# Editing a minibinder against a bacterial DUF3224 protein

Target, a bacterial DUF3224 domain-containing protein: MHASGTFDVKLAPQPPAPGTEPAGLGRLSIDKRFHGDLEATSLGEMLSAGTEVPGSAGYVAIERVTGTLHGREGSFVLMHYGLMERGTPGLRVSVVPDSGTGALEGIRGELTILIEQGRHEYGFEYELP

Starting binder, 88 residues: QNSEFSFFEKILVALNSERIQKKYEGNEKYDELFEKVEKMLNEAKGVEDKKDREKLVKKYKKEVEKAFEDLKDELAELVNLIRLLLML

Folding the sequences together gives this model.
């Protein structure tokens, strides 16, 4: 099944975990609003690592999405694995197994993010039992 | 709605990162970029007409993206972090 739409995102800095400061990682909270086939909000966190090489960096994130997907109410968790290698992006966003609740119990899927002219669009390929 | 200023707000999140501020302390290009982005956001927020504001935001996005290409070697860690935040 395919769902599509847009989202808005707010990021806020968070202090690193105590004792991890020498690692030089970034930590942010995530707060999103999804529009379209997925009408939902999400809360989550991001950890990032930059480098001195132009276009090379990485992040991981995890966020709980709560709302309605094609009229089905519930929640699920998305996990991000994002890399840039000298300007080439690679992003994978997957549903955490068995994270679905309510009418979304058993959901599996992969989410894509496309940014056109500053607009965040998503595509979501998903399955239900 | 709305995240019409989200692009600039994410850039300011990166610019205000403690690690980035320490790394680029005293760097003129970092200071100039920071002031430029702050000014652009404040000016765009001051435009009352929606169509005029959208045009200005679009124009400023292009100028900032050009600046990133010009600064990617000198301010690599900052530009990299900005690019990551824009992926979210």
């Amino acid at each position: 099944m395919h769902a599509s739409g847009t989202f808005d995102v707010k990021l806020a800095p968070q202090p690193p975990a105590p004792g991890t400061e020498p690692a030089g990682l970034g930590r942010l909270s995530i707060d999103k609003r999804f529009h379209g086939d997925l009408e939902a909000t999400s809360l989550g966190e991001m950890l990032s690592a930059g480098t001195e090489v132009p276009g090379s960096a990485g992040y991981v994130a995890i966020e709980r999405v709560t709302g309605t997907l094609h009229g089905r109410e519930g929640s699920f968790v998305l996990m991000h694995y994002g890399l840039m290698e000298r300007g080439t992006p690679g992003l994978r966003v997957s549903v955490v197994p068995d994270s679905g609740t309510g009418a979304l119990e058993g959901i599996r899927g992969e989410l894509t993010i496309l940014i056109e002219q500053g607009r965040h669009e998503y595509g979501f390929e998903y399955e239900l039992p | 709605q709305n995240s019409e200023f989200s692009f600039f707000e994410k850039i300011l999140v990166a610019l205000n990162s403690e690690r980035i501020q320490k790394k680029y302390e005293g760097n003129e290009k970092y200071d100039e970029l920071f002031e430029k982005v702050e000014k652009m956001l404040n000016e765009a927020k001051g435009v009352e007409d929606k169509k005029d504001r959208e045009k200005l935001v679009k124009k400023y996005k292009k100028e900032v993206e050009k600046a990133f290409e010009d600064l990617k070697d000198e301010l690599a860690e900052l530009v990299n972090l900005i690019r990551l935040l824009l992926m979210l």

The site was a face of the target's strands, including L11, L28, I30, M46, Y59 and M84, bordered by a loop from T51 to G55. The binder met it mainly with its first and last helices. All structures and outcomes here were computed by a model, and none was measured experimentally. Each mutant was made from the best design so far and compared with it.

## 1. Positions 10, 23 and 84

The edits were K to I at position 10, K to Y at 23 and L to M at 84. Binder K10 had hydrogen-bonded to target H120, K23 had formed a salt bridge with target E52, and L84 had rested on target A57, G58, Y59 and M84.

The modelled interaction got weaker. Methionine kept leucine's contacts, but the H120 bond vanished and the salt bridge became a neutral hydrogen bond, so the lysines may have been missed.

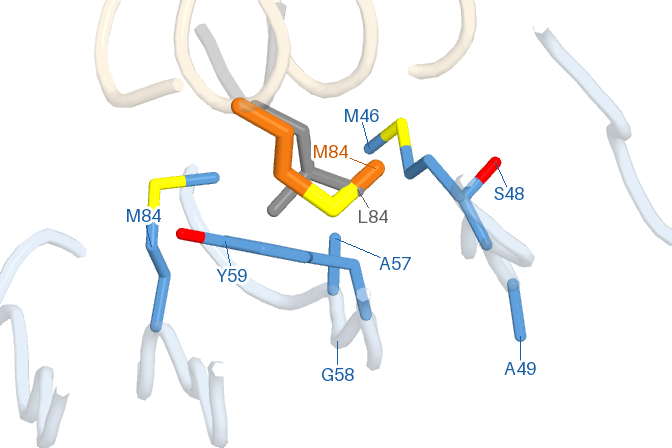
L to M at position 84 near target A57, G58, Y59 and M84, with the old side chain gray, the new orange and target residues blue. These views use one predicted model apiece and draw its polar contacts as dashes; the discussion ignores those that don't recur across predictions.

## 2. Positions 6, 80 and 88

This mutant combined S to K at position 6, N to H at 80 and L to K at 88. Serine had bonded to the backbone of target V9, and asparagine to that of T51, V53, G55 and S56. Leucine had touched target L11, M46 and Y59.

Predicted affinity fell sharply, and the binder could not be placed reliably. Disrupted backbone bonds or a charge among nonpolar residues could each explain this.

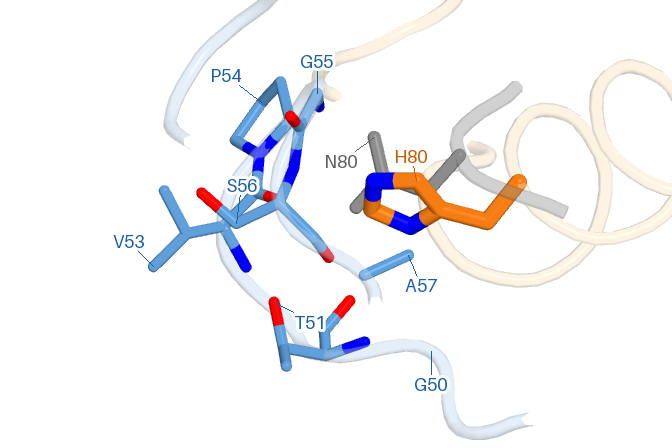
N to H at position 80 beside target T51, V53, G55 and S56.

## 3. Positions 80 and 84

N to K at position 80 and L to R at 84 replaced the loop-bonding asparagine and the leucine over target Y59.

The pair was predicted to be severely damaging, leaving no dependable binding mode. Long, charged side chains probably fitted poorly so close to the target's backbone.

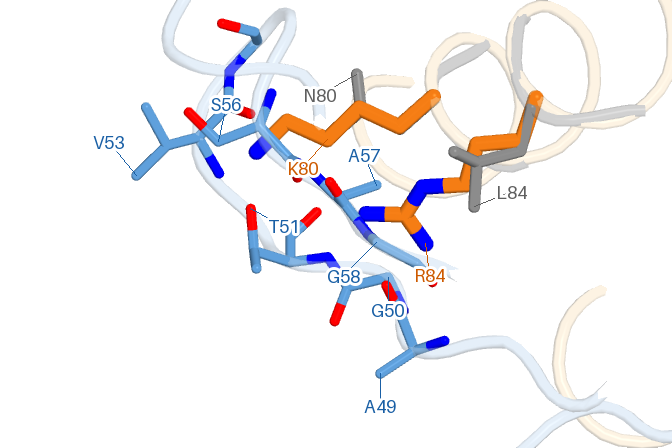
N to K at position 80 and L to R at 84, laid onto the earlier pose near target T51, S56 and A57.

## 4. Positions 2, 85 and 88

The edits were N to H at position 2, L to D at 85 and L to E at 88. Asparagine had grazed target D8, while the leucines had together covered target L11, L28, M46 and Y59.

The mutant ranked worse. Glutamate gained a salt bridge with target K32 and hydrogen bonds to Y59 and H80, but lay near the like charge of E63. Aspartate retained only target L11. The new bonds probably did not repay the cost of burying acids.

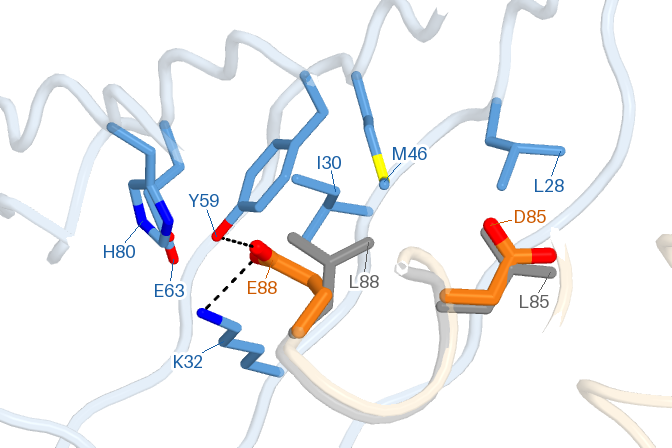
L to D at position 85 and L to E at 88 among target L28, K32, M46, Y59 and E63.

## 5. Positions 31 and 88

D to S at position 31, which had no lasting target contact, accompanied L to I at 88, over target L11, M46 and Y59.

Both were predicted to be tolerated, with no real gain, and were not kept. Isoleucine traded target L11 for I30 and lost a backbone bond to K32, apparently an even exchange.

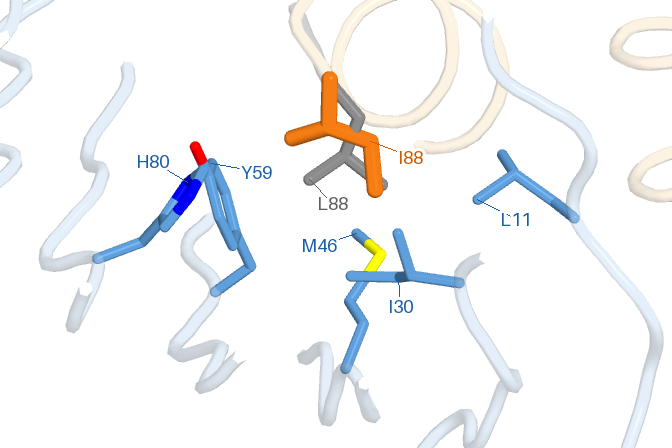
L to I at position 88 near target I30, M46 and Y59.

## 6. Positions 3 and 80

S to Y at position 3 replaced a hydrogen-bond partner of target D8, and N to L at 80 replaced the amide bonded to the target loop.

The mutant ranked far worse, with no trustworthy placement. Leucine resembles asparagine in size but cannot hydrogen-bond through its side chain, a likely cause, although tyrosine may have contributed.

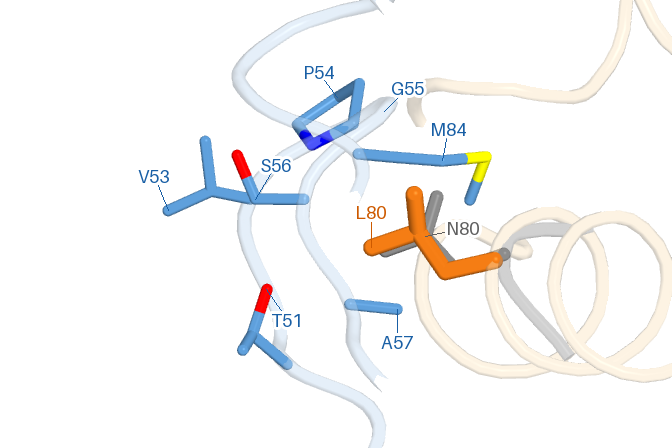
N to L at position 80, laid onto the earlier pose beside target T51, V53, G55 and S56.

## 7. Positions 23 and 80

K to Y at position 23, the partner of target E52, was paired with N to V at 80, against the same loop.

These edits were expected to reduce affinity greatly, and the model found no convincing arrangement. Mutant 1 had stayed docked with this tyrosine, which pointed to losing the asparagine as the main cause.

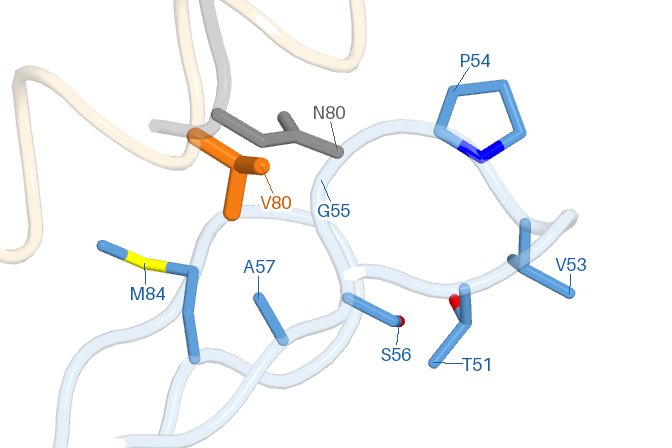
N to V at position 80 beside target T51, V53, G55 and S56.

## 8. Positions 86 and 88

The edits were L to Q at position 86 and L to I at 88. The backbones of these leucines had bonded to target H120 and K32, respectively.

Predicted affinity rose, making this the best design so far. Isoleucine touched target L11, I30, M46, Y59 and H80. Glutamine only brushed target I115, and binder S6 now bonded to target H120. Since the isoleucine had brought no gain in mutant 5, glutamine may have helped it settle.

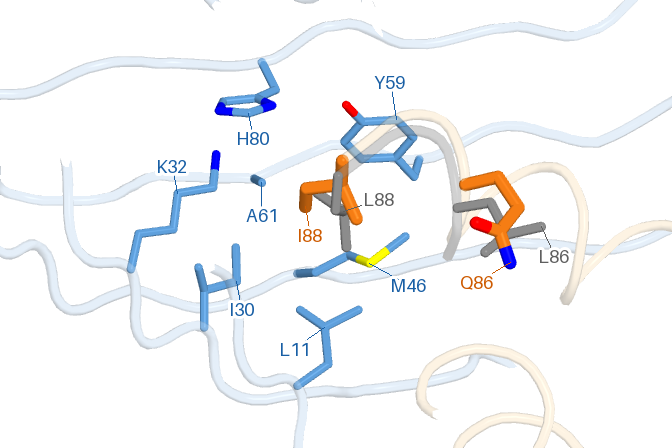
L to Q at position 86 and L to I at 88, with target L11, I30, M46, Y59 and H80.

## 9. Positions 77, 81 and 84

This mutant carried E to F at position 77, L to Q at 81 and L to Y at 84. Glutamate had lain near target E52, L81 had skimmed target S48, and L84 had covered target A57 to Y59.

The modelled interaction got much weaker. All three new residues made contacts, but binder M87 lost target Y59 and binder V13 lost target L28. The bulky tyrosine may have shifted the helix.

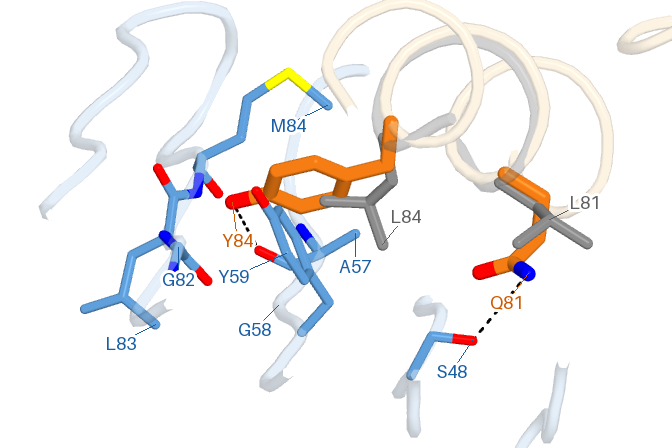
L to Q at position 81 and L to Y at 84 near target S48, A57, Y59 and M84.

## 10. Positions 77 and 88

E to H at position 77 removed the like charge near target E52, and I to N at 88 replaced the side chain packed against target I30 and M46.

The combination was predicted to be damaging. Histidine bonded to target E52, but asparagine made only glancing contacts, suggesting that an amide suited this nonpolar pocket poorly.

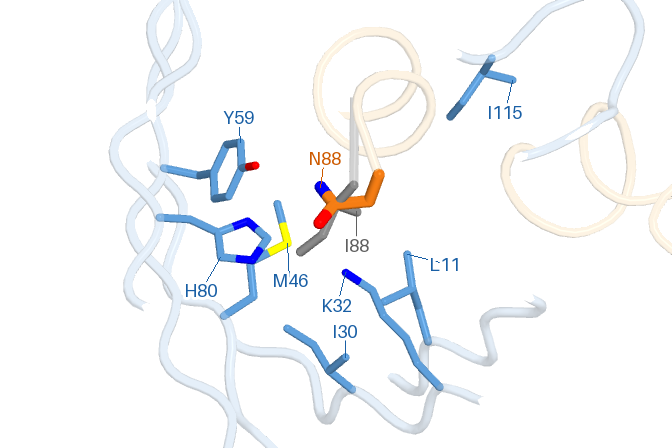
I to N at position 88 among target L11, I30, M46 and Y59.

## 11. Positions 3, 15 and 19

The edits were S to N at position 3, L to I at 15 and R to K at 19. Serine's backbone had bonded to target D8, leucine had made no steady contact, and arginine had bonded to the backbone of target G24.

Predicted affinity hardly moved, and the edits were dropped. Lysine preserved arginine's contacts. Asparagine bonded to target F7, D8, V9 and H120, perhaps offset by binder S6 losing target H120.

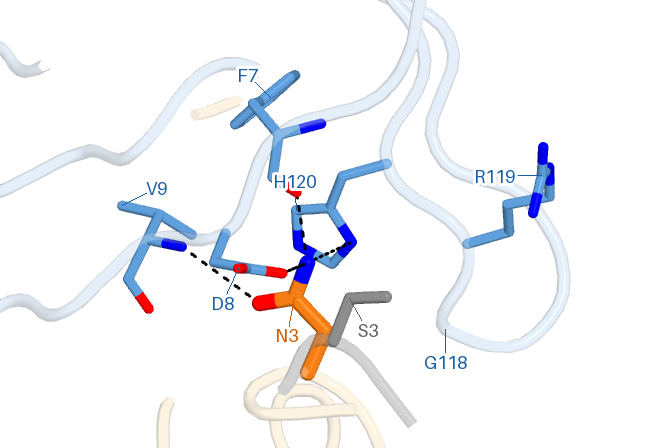
S to N at position 3 beside target F7, D8, V9 and H120.

## 12. Positions 83, 84 and 85

R to I at position 83, L to Y at 84 and L to R at 85 altered a stretch covering target M84, Y59, L11, L28 and M46.

Predicted affinity fell steeply, and the binder's position became uncertain. Extra bulk and a buried charge probably disrupted the nonpolar centre of the interface.

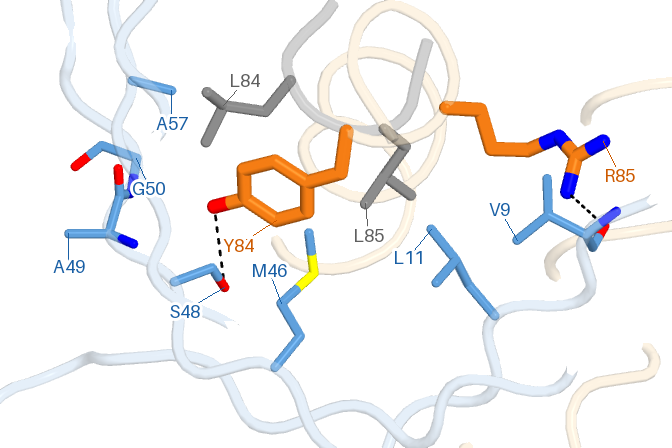
L to Y at position 84 and L to R at 85 near target L11, M46 and A57.

## 13. Positions 1, 2 and 85

Q to L at position 1 and N to D at 2 changed residues that had scarcely reached target D8. L to E at 85 changed the leucine on target L11, L28 and M46.

The mutant ranked worse. The binder's N-terminus gained hydrogen bonds, but aspartate faced the like charge of target D8. Glutamate lost target M46 and was probably ill suited to its oily surroundings.

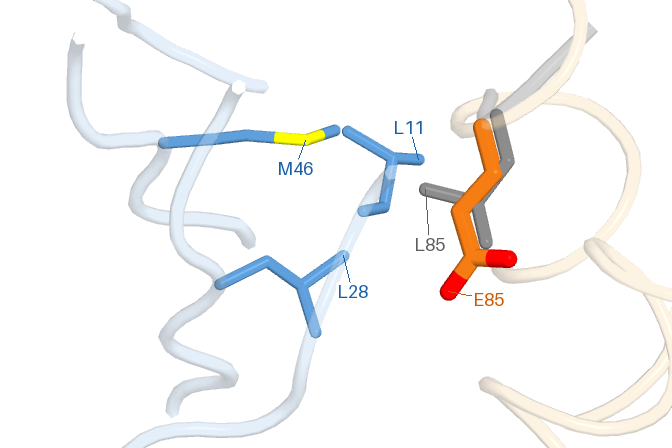
L to E at position 85 near target L11, L28 and M46.

## 14. Positions 13 and 88

The edits were V to S at position 13, which had touched target L11, P13 and L28, and I to T at 88, in the nonpolar pocket.

They were predicted to be tolerated without benefit and were not retained. Serine bonded to the backbone of target L11, while threonine packed only against target Y59. The contacts did not explain why losing so much packing cost so little.

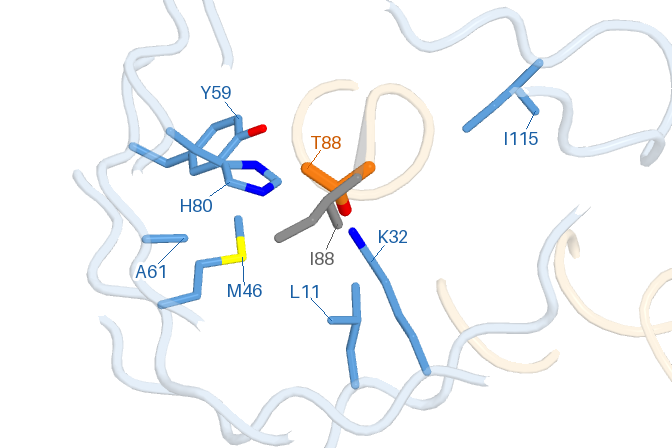
I to T at position 88 near target L11, M46 and Y59.

## 15. Positions 1, 73 and 83

This mutant combined Q to S at position 1, D to Y at 73 and R to Y at 83. Glutamine had grazed target D8 and K10, aspartate had grazed target P54, and arginine had rested on target M84.

The modelled interaction got stronger, and this became the best design so far. Binder Y73 packed on target P54 and Y83 on target M84, while serine made no steady contact. Aromatic rings pair well with proline and methionine, a plausible explanation, though no edit was tested alone.

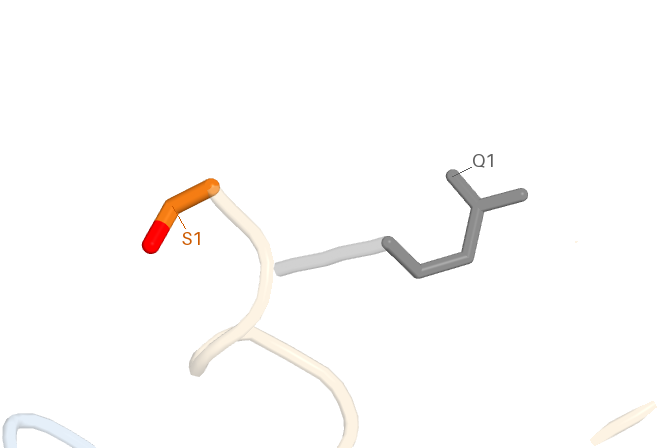
Q to S at position 1, with the old binder laid onto the new pose and no target residue close enough to draw.

## 16. Positions 80 and 86

N to E at position 80 replaced the loop-bonding amide, and Q to I at 86 replaced a residue just touching target I115.

The pair was expected to reduce affinity. Isoleucine's backbone bonded to target H120. Glutamate kept bonds to target T51 and G55 but lost V53 and S56, probably because a carboxylate accepts hydrogen bonds without donating them.

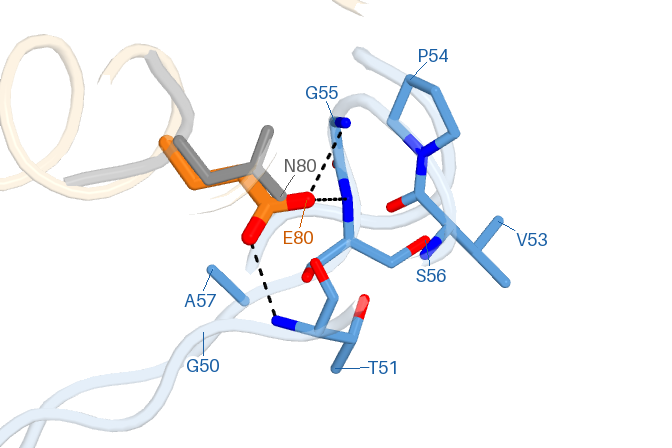
N to E at position 80 beside target T51, V53, G55 and S56.

## 17. Positions 85 and 88

L to I at position 85 and I to Y at 88 changed two residues that had shared target L11 and M46.

Predicted affinity fell a long way. Isoleucine lost target M46, and tyrosine lost target L11, I30 and H80. The patch apparently required the right shape as well as nonpolar character.

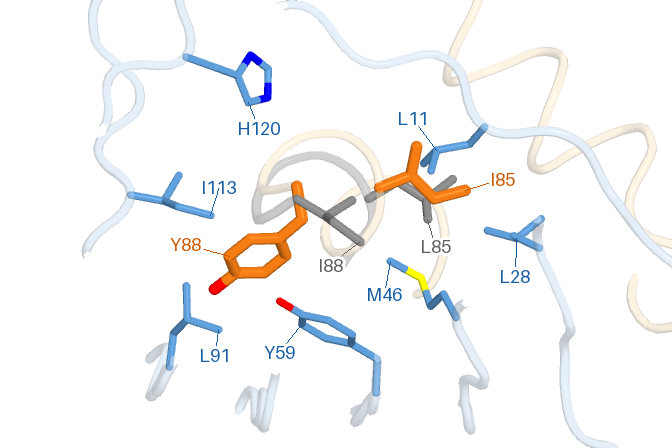
L to I at position 85 and I to Y at 88 among target L11, L28, M46 and Y59.

## 18. Positions 19, 48 and 67

R to K at position 19, bonded to target G24, accompanied E to K at 48 and A to V at 67, neither in steady target contact.

The mutant ranked about the same and was not adopted. Lysine 19 again reproduced arginine's contacts, which probably explained the indifference.

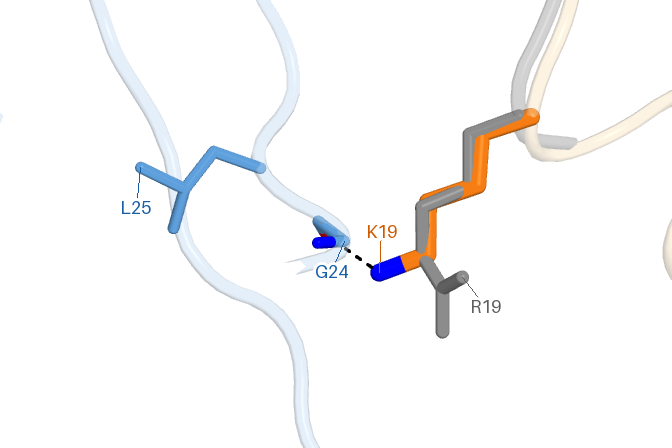
R to K at position 19 beside target G24 and L25.

## What the predictions favor

The best design overall was mutant 15, which also inherited the edits of mutant 8. It ranked far better than the start, with a confidently predicted interface.

Final binder: SNSEFSFFEKILVALNSERIQKKYEGNEKYDELFEKVEKMLNEAKGVEDKKDREKLVKKYKKEVEKAFEDLKYELAELVNLIYLLQMI

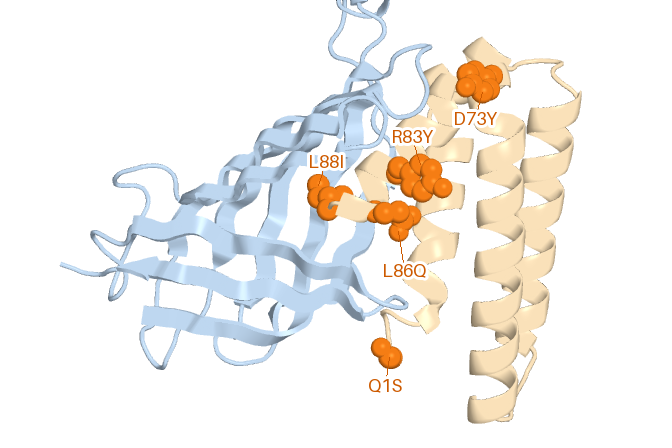
The final complex, with the target pale blue, the binder pale orange and side chains that differ from the start as orange spheres.

Because edits came in groups, preferences at single positions are inferences. The predictions favor asparagine at binder position 80, donating and accepting hydrogen bonds along the backbone of target T51 to S56. They favor leucine at 84, over target A57 to Y59, and at 85, over target L11, L28 and M46. Position 88 suits a compact, uncharged side chain, with isoleucine in the best design and threonine tolerated.

At the rim, the predictions favor tyrosines at binder positions 73 and 83 against target P54 and M84, glutamine at 86, and keeping the lysines at 10 and 23. Either arginine or lysine serves at 19. They argue against replacing binder N80, placing charges at 84, 85 or 88, or putting tyrosine at 84 or 88.